We started from a nanobody that had no convincing way to sit on its target, the ribosomal silencing factor RsfS from Liquorilactobacillus. Everything here is computational: the structures were predicted, and those predictions, rather than an assay, decided each outcome.

The target sequence: MKNLKLLKTIVNAADDKHAEDIVILDVQQLTAVADQFVIMQADSQRQVQAIAEEIEEKVTAEDYQISQIDGKNSKSWVLIDLGDVIVHIFQTETRKFYNLEKLWSQAPQLDLGQLTE

The starting nanobody: QVQLVETGGGLVQPGGSLRLSCTASGFTFSLRPMTWYRQAPGKQRELVAVIYPVPGRTNYTDSVRGRFTISRDNTKNMVYLQMNSLKPEDTAVYYCNVIGIDSWGQGTQVTVSS

The predicted pose of the binder on its target:
Amino acid sequence: MKNLKLLKTIVNAADDKHAEDIVILDVQQLTAVADQFVIMQADSQRQVQAIAEEIEEKVTAEDYQISQIDGKNSKSWVLIDLGDVIVHIFQTETRKFYNLEKLWSQAPQLDLGQLTE
Amino acid sequence: QVQLVETGGGLVQPGGSLRLSCTASGFTFSLRPMTWYRQAPGKQRELVAVIYPVPGRTNYTDSVRGRFTISRDNTKNMVYLQMNSLKPEDTAVYYCNVIGIDSWGQGTQVTVSS
Repeated sequence: MKNLKLLKTIVNAADDKHAEDIVILDVQQLTAVADQFVIMQADSQRQVQAIAEEIEEKVTAEDYQISQIDGKNSKSWVLIDLGDVIVHIFQTETRKFYNLEKLWSQAPQLDLGQLTE
Repeated sequence: QVQLVETGGGLVQPGGSLRLSCTASGFTFSLRPMTWYRQAPGKQRELVAVIYPVPGRTNYTDSVRGRFTISRDNTKNMVYLQMNSLKPEDTAVYYCNVIGIDSWGQGTQVTVSS
């Protein structure tokens, strides 16, 4: 699995801040933008911000480079671009509305259980 | 800093065509849905069209369906609105917008009149 260590860092950081419904999509065959999308949600804008900050802190501590973070001011959909991996953090209603998993329905979902050892 | 710059508006006769452009920066353009809104004088902004980052996925408000076409170019960070068979009721300021980020440009005026 490409990017396994980075994916583990992201998922563990998200779990520490109680992110919900974490899904990993393998998008390598569908787009050149990234290898995987990590999609998650939280019920409040404050929790979305807390998850984003924890992921930013943990990936930076592991010497991963963040290319861009956008959506931090609105906190309804924060996007963290780590190059090979894109993290999507939604407030729950925003995730329901846009439903990225359906838009990328041809992408395989990766087994989350192998990442939360 | 998010920036959205709309161009291509103008005065056109009924039945004519215009192509609007939107240049976008300051966010991950290739991964975000983009929209066009319009606002006529004294009216609320209304959604015109949406284009998703997945190819072939668009939607339109009923009053423009079949006449307007939204498109995007991810290599240039641009969104377009091709407007055909224009009617006086299409007269408005047109704005592009990015979903999930609360930022607006100045818009571009479209006036359809004989």

Residues are numbered straight along each chain, with no antibody scheme. Each mutant was built on the best design so far, which I'll call the template.

G100I, in the binder's CDR3, probably impaired binding. It replaced a flexible glycine with a bulky, branched residue, but neither version settled on the target, so no contact explained the drop.

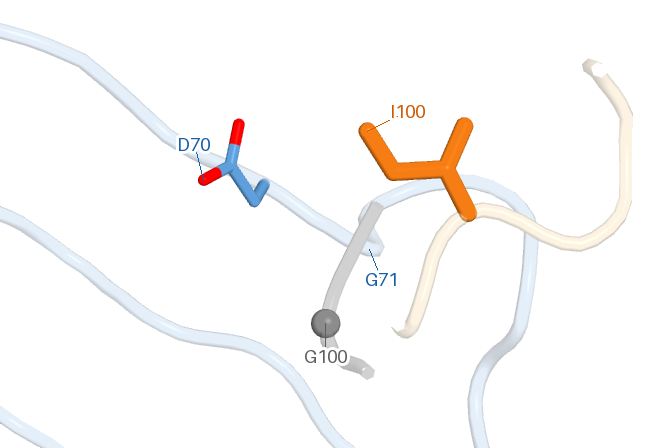
G100I near target D70 and G71, with the old binder laid onto the new pose, the old side chain gray, the new one orange and the target's residues blue. Here and below, any dashes link polar atoms that lie close in one sampled model; the text goes by what most predictions agree on, which may be fewer bonds.

Compared with the template, the binder carrying F27E showed a predicted loss of affinity. An aromatic ring in CDR1 became an acid, and the placement stayed too uncertain to say why that mattered.

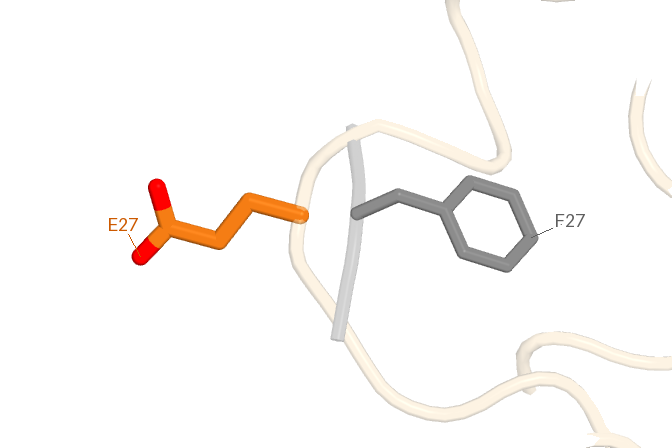
F27E, with the old binder laid onto the new pose and no target residue close enough to draw.

Honestly, the S30G mutant looked like a wash in the prediction. Removing this small polar side chain from CDR1 left the binder as unsettled as before.

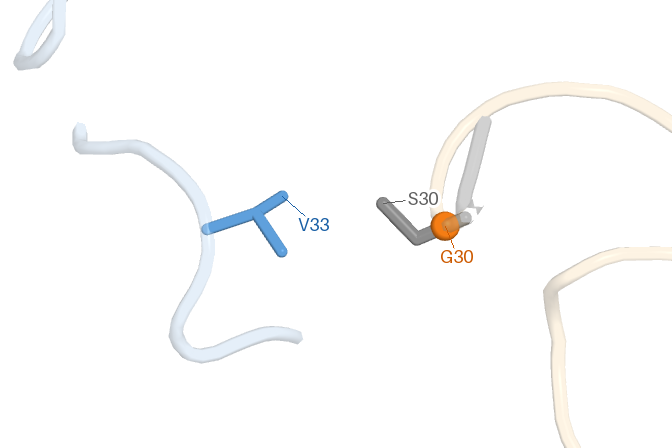
S30G with target V33.

The predicted binding verdict for F27M/T28D/R32Y was that it worsened. With three CDR1 changes at once and still no reliable placement, none could be singled out. We kept the starting design.

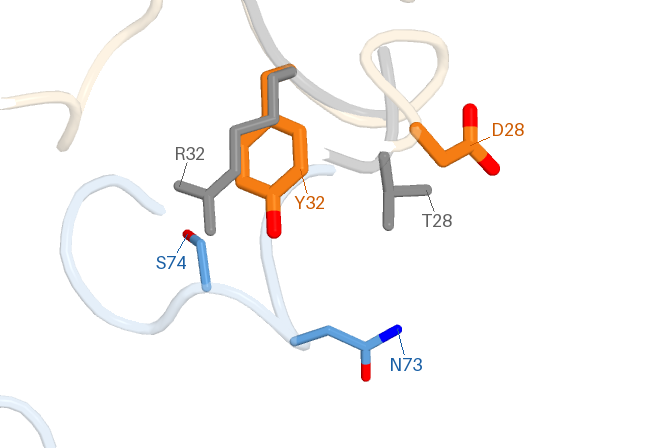
R32Y and T28D near target N73 and S74, with the old binder laid onto the new pose.

With T28L, the predicted affinity rose sharply, and the binder took up a well-defined position. The new CDR1 leucine lay against target Q68, D70, L79 and D81, while its backbone hydrogen-bonded to D70. Those are all strand residues, and a longer, greasier side chain than threonine plausibly covered L79 and the carbon portions of its polar neighbors. This became the template.

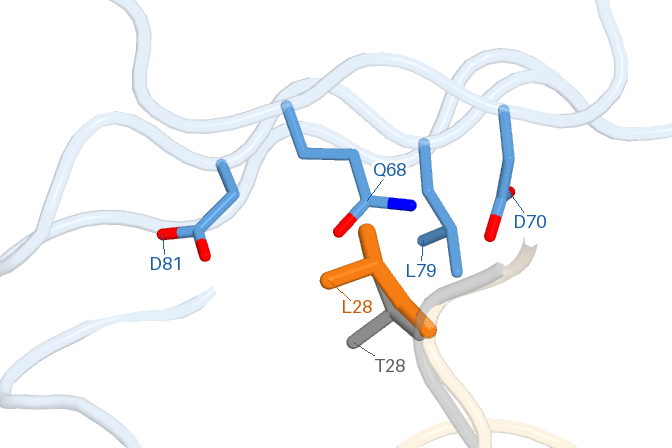
T28L with target Q68, D70, L79 and D81.

The I99V variant was predicted to be neither stronger nor weaker than that template. Both side chains rested on target W77 and Y98 from CDR3, so isoleucine's extra carbon seemed dispensable. The template stood.

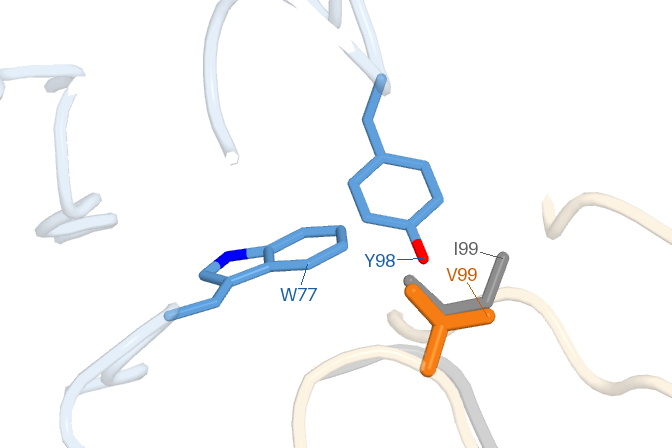
I99V with target W77 and Y98.

F27L/Y52R/V54A probably impaired binding severely, and the defined pose disappeared. Binder F27 had touched target D70, while in CDR2, Y52 had leaned on target L103, and V54 on L103 and W104. Bringing a charge to that hydrophobic patch while trimming its cover could have been costly, though the changes were not separated.

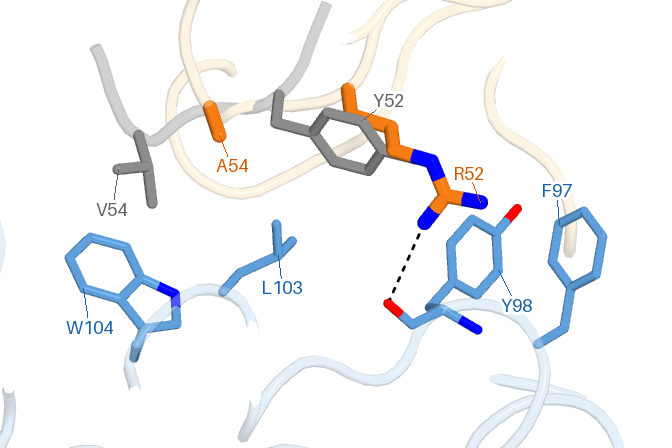
Y52R and V54A with target F97, Y98, L103 and W104.

Against the template, which now held L28, the binder carrying G100I showed a large predicted loss of affinity. This time we could see what glycine had been doing: its backbone hydrogen-bonded to S74, in a target loop. With isoleucine there was no dependable pose, perhaps because this spot needed glycine's small size or backbone freedom.

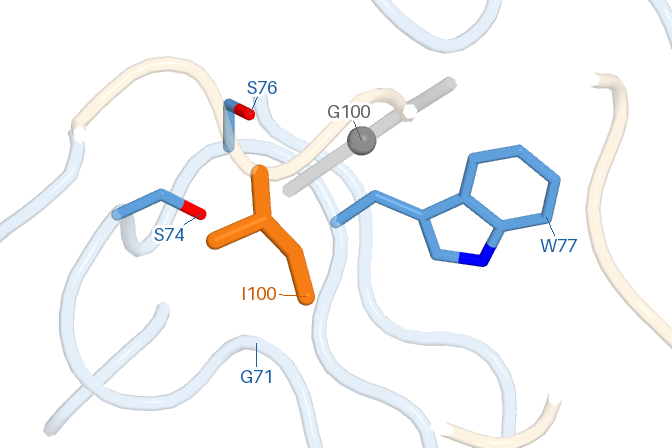
G100I with target G71, S74, S76 and W77.

Frankly, the L31D/P33A/V54T mutant looked like a big step backward in the model, and its placement became uncertain. Binder L31 had nestled among target V33, F37, L79 and I86, an unwelcoming place for a carboxylate. But P33 had also rested on target W77, and V54 on L103 and W104, so any of the changes could have contributed.

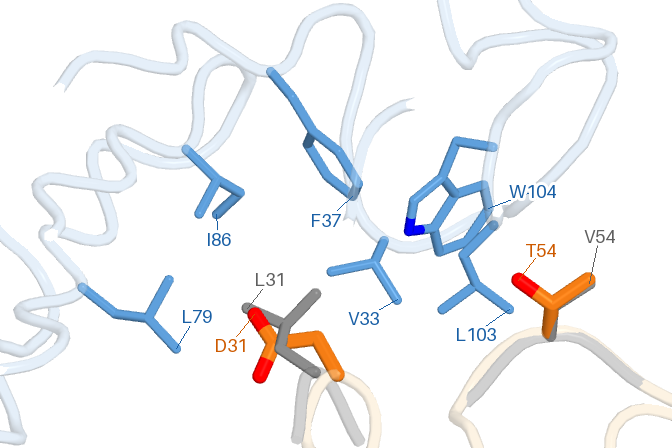
L31D and V54T with target V33, F37, L79, I86, L103 and W104, the variant laid onto the earlier design's pose.

For R32N/Y52F/V54F, the computed verdict was much worse binding, again without a settled pose. Binder R32 had formed a salt bridge with target D70, hydrogen-bonded to the backbone of W77 and lain against L79. Asparagine lacks both the charge and the reach, which made it a suspect, but the two CDR2 changes beside target L103 came along with it.

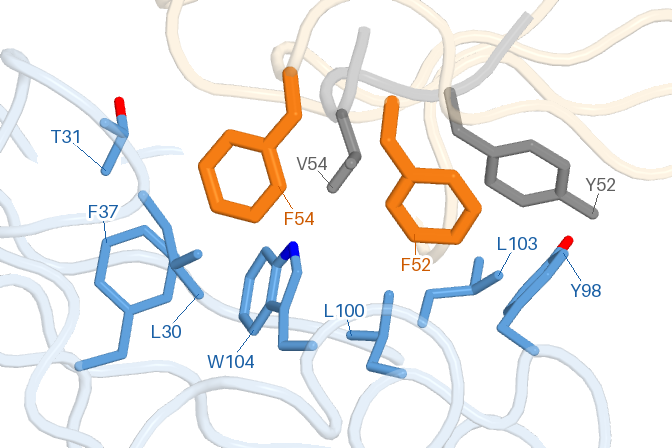
V54F and Y52F with target L30, T31, F37, Y98, L100, L103 and W104.

With V54F/P55D/I99V, the modelled affinity rose. Where valine had touched target L103 and W104, binder F54 kept W104 and reached L30, T31 and F37. Position 55 made no consistent contact before or after, and V99 stayed on target W77 and Y98. Meanwhile, binder L31 lost touch with target V33, and binder R57 with L103.

The larger ring spreading over a mostly nonpolar surface was an appealing explanation, especially as I99V alone had been neutral, but an indirect effect of P55D remained possible. All three changes went into the template.

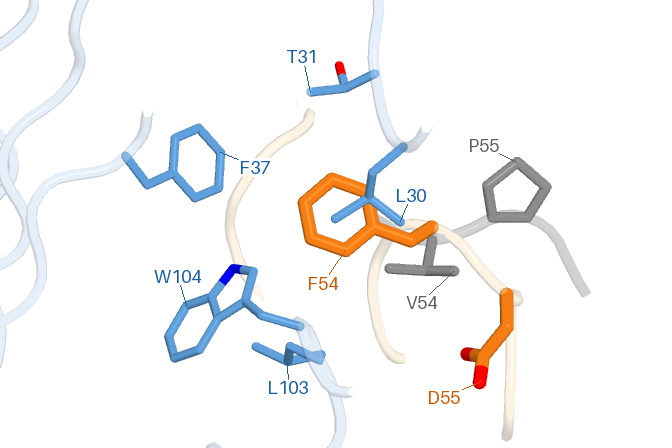
V54F and P55D with target L30, T31, F37, L103 and W104.

The R32N variant, built from this new template, was predicted to be by far the weaker binder. Here the change stood alone. Arginine had paired with target D70, bonded to the W77 backbone and packed along W77 and L79; with asparagine, the binder had no clear seat at all. That suggested R32N could have been enough to sink the earlier triple mutant.

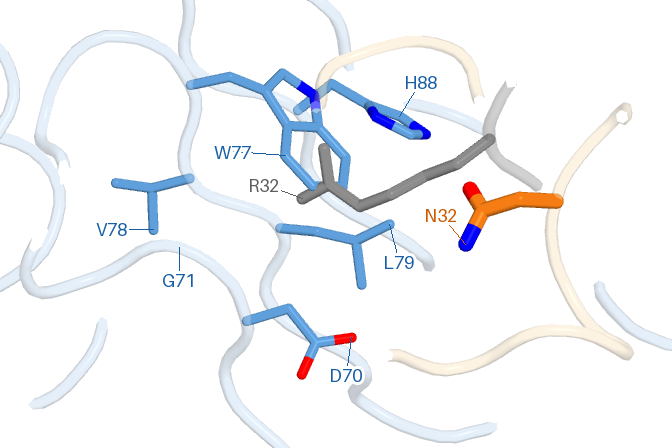
R32N with target D70, G71, W77, V78, L79 and H88.

G100T probably impaired binding. Threonine kept the backbone hydrogen bond to target S74 and added contacts with W77 and Y98, and binder P33 also reached Y98. However, binder V99 came away from both of those target rings. As isoleucine had hinted, a branched side chain here seemed to disturb the loop's fit, even when it made contacts of its own.

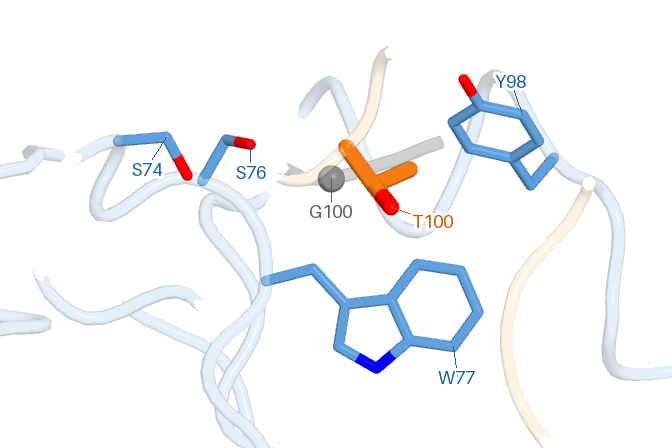
G100T with target S74, S76, W77 and Y98.

Relative to the template, the binder carrying L31M showed no real change in predicted affinity. Methionine kept leucine's contacts with target L79 and I86 and extended to V33 and F37. Either hydrophobic residue apparently served, and touching more of the target brought no benefit. We stayed with leucine.

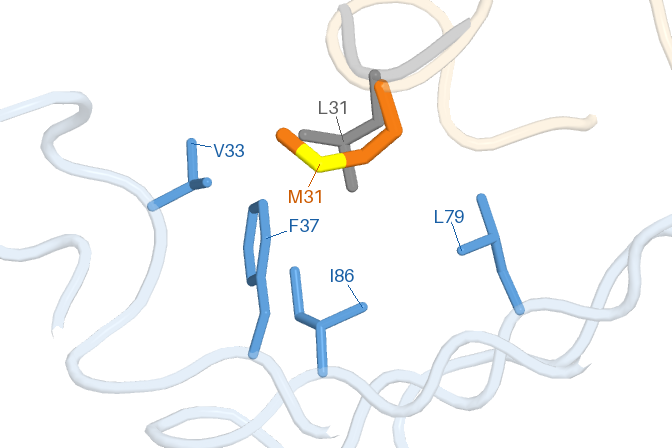
L31M with target V33, F37, L79 and I86.

The R32H mutant, honestly, looked like a major step backward in the prediction. Histidine still hydrogen-bonded to target D70, but the salt bridge, the bond to the W77 backbone and the packing on W77 and L79 were gone. Binder F27 lost D70 too. A short, mostly neutral side chain seemed unable to do arginine's several jobs.

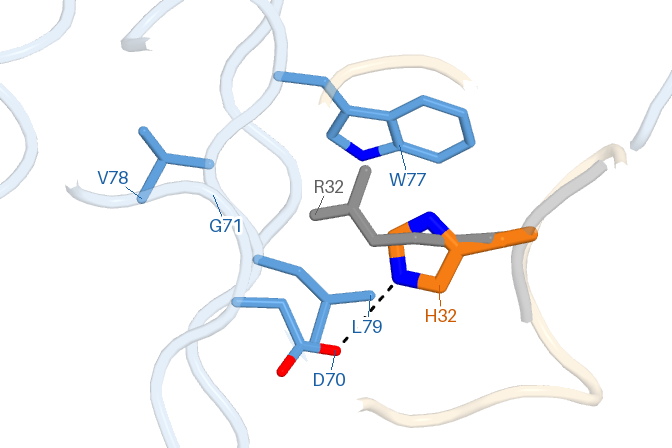
R32H with target D70, G71, W77, V78 and L79.

The predicted verdict on L28D was that binding worsened greatly. The contacts leucine had made with target Q68, D70, L79 and D81 gave way to an uncertain pose. Aspartate would have removed hydrophobic cover and placed a negative charge beside the target's own acids, so repulsion was a reasonable inference.

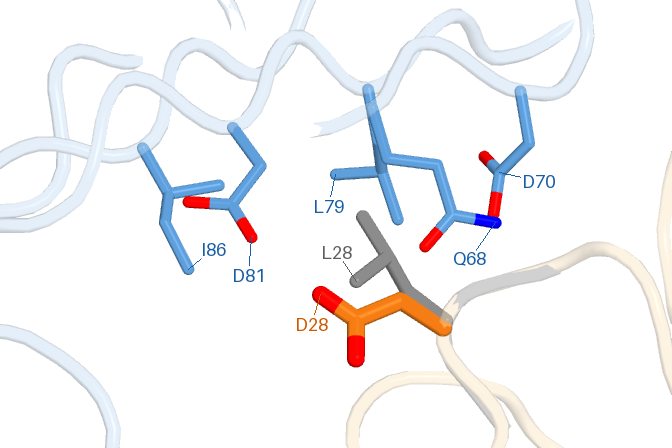
L28D with target Q68, D70, L79, D81 and I86, the variant laid onto the earlier design's pose.

With L28M, the expected affinity rose. Methionine preserved leucine's contacts, including the backbone hydrogen bond to target D70, and also reached I69. Its longer, flexible chain may have lain more comfortably along the strand. This change was carried forward.

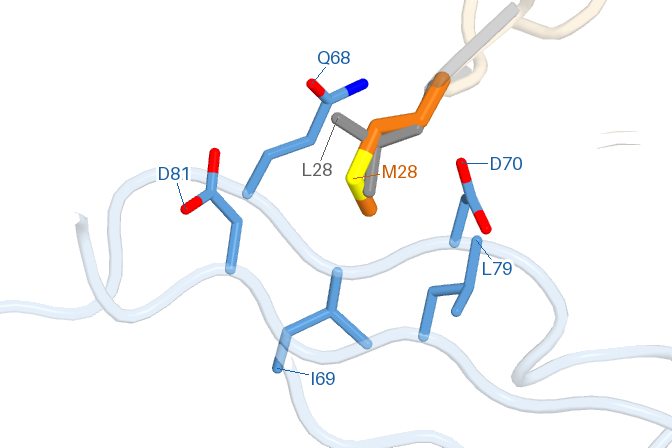
L28M with target Q68, I69, D70, L79 and D81.

That gave us the best design of the run, T28M/V54F/P55D/I99V relative to the start. It had a confidently modelled interface and was predicted to bind far better than the original nanobody.

Its sequence: QVQLVETGGGLVQPGGSLRLSCTASGFMFSLRPMTWYRQAPGKQRELVAVIYPFDGRTNYTDSVRGRFTISRDNTKNMVYLQMNSLKPEDTAVYYCNVVGIDSWGQGTQVTVSS

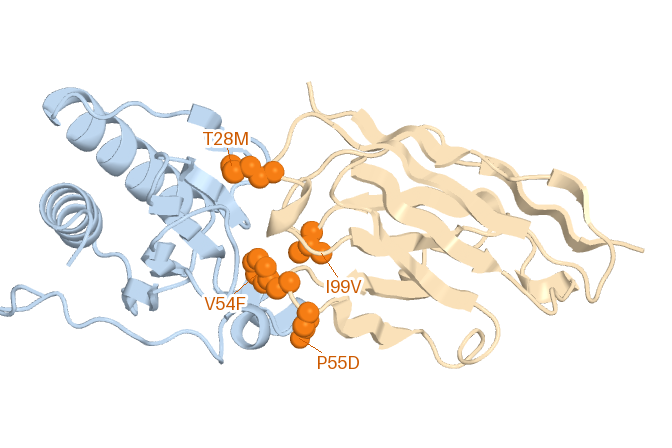
The whole final complex, with the target pale blue, the binder pale orange and the side chains that differ from the start as orange spheres.

So what did this target want? Above all, the predictions favored a CDR1 fitted to the strands around target D70, W77 and L79. Binder position 28 needed a long hydrophobic side chain, with methionine ahead of leucine and both well ahead of threonine or aspartate. Position 32 needed arginine, which joined a salt bridge to D70 with a backbone hydrogen bond and packing at W77. Position 31, against target L79 and I86, took leucine or methionine equally well.

In CDR2, the favored design laid Y52, P53 and F54 on target L103, with F54 also reaching L30, T31 and F37, although that ring's benefit was never isolated. In CDR3, the predictions accepted valine or isoleucine at 99, against target W77 and Y98, and preferred glycine at 100, its backbone bonded to target S74.

They argued against an acid at binder position 28, a shorter polar replacement for R32 and a branched residue at 100. Less certainly, they also discouraged charges at 27, 31 and 52. And extra contacts were not enough by themselves to raise predicted affinity, particularly when a neighbor lost its own.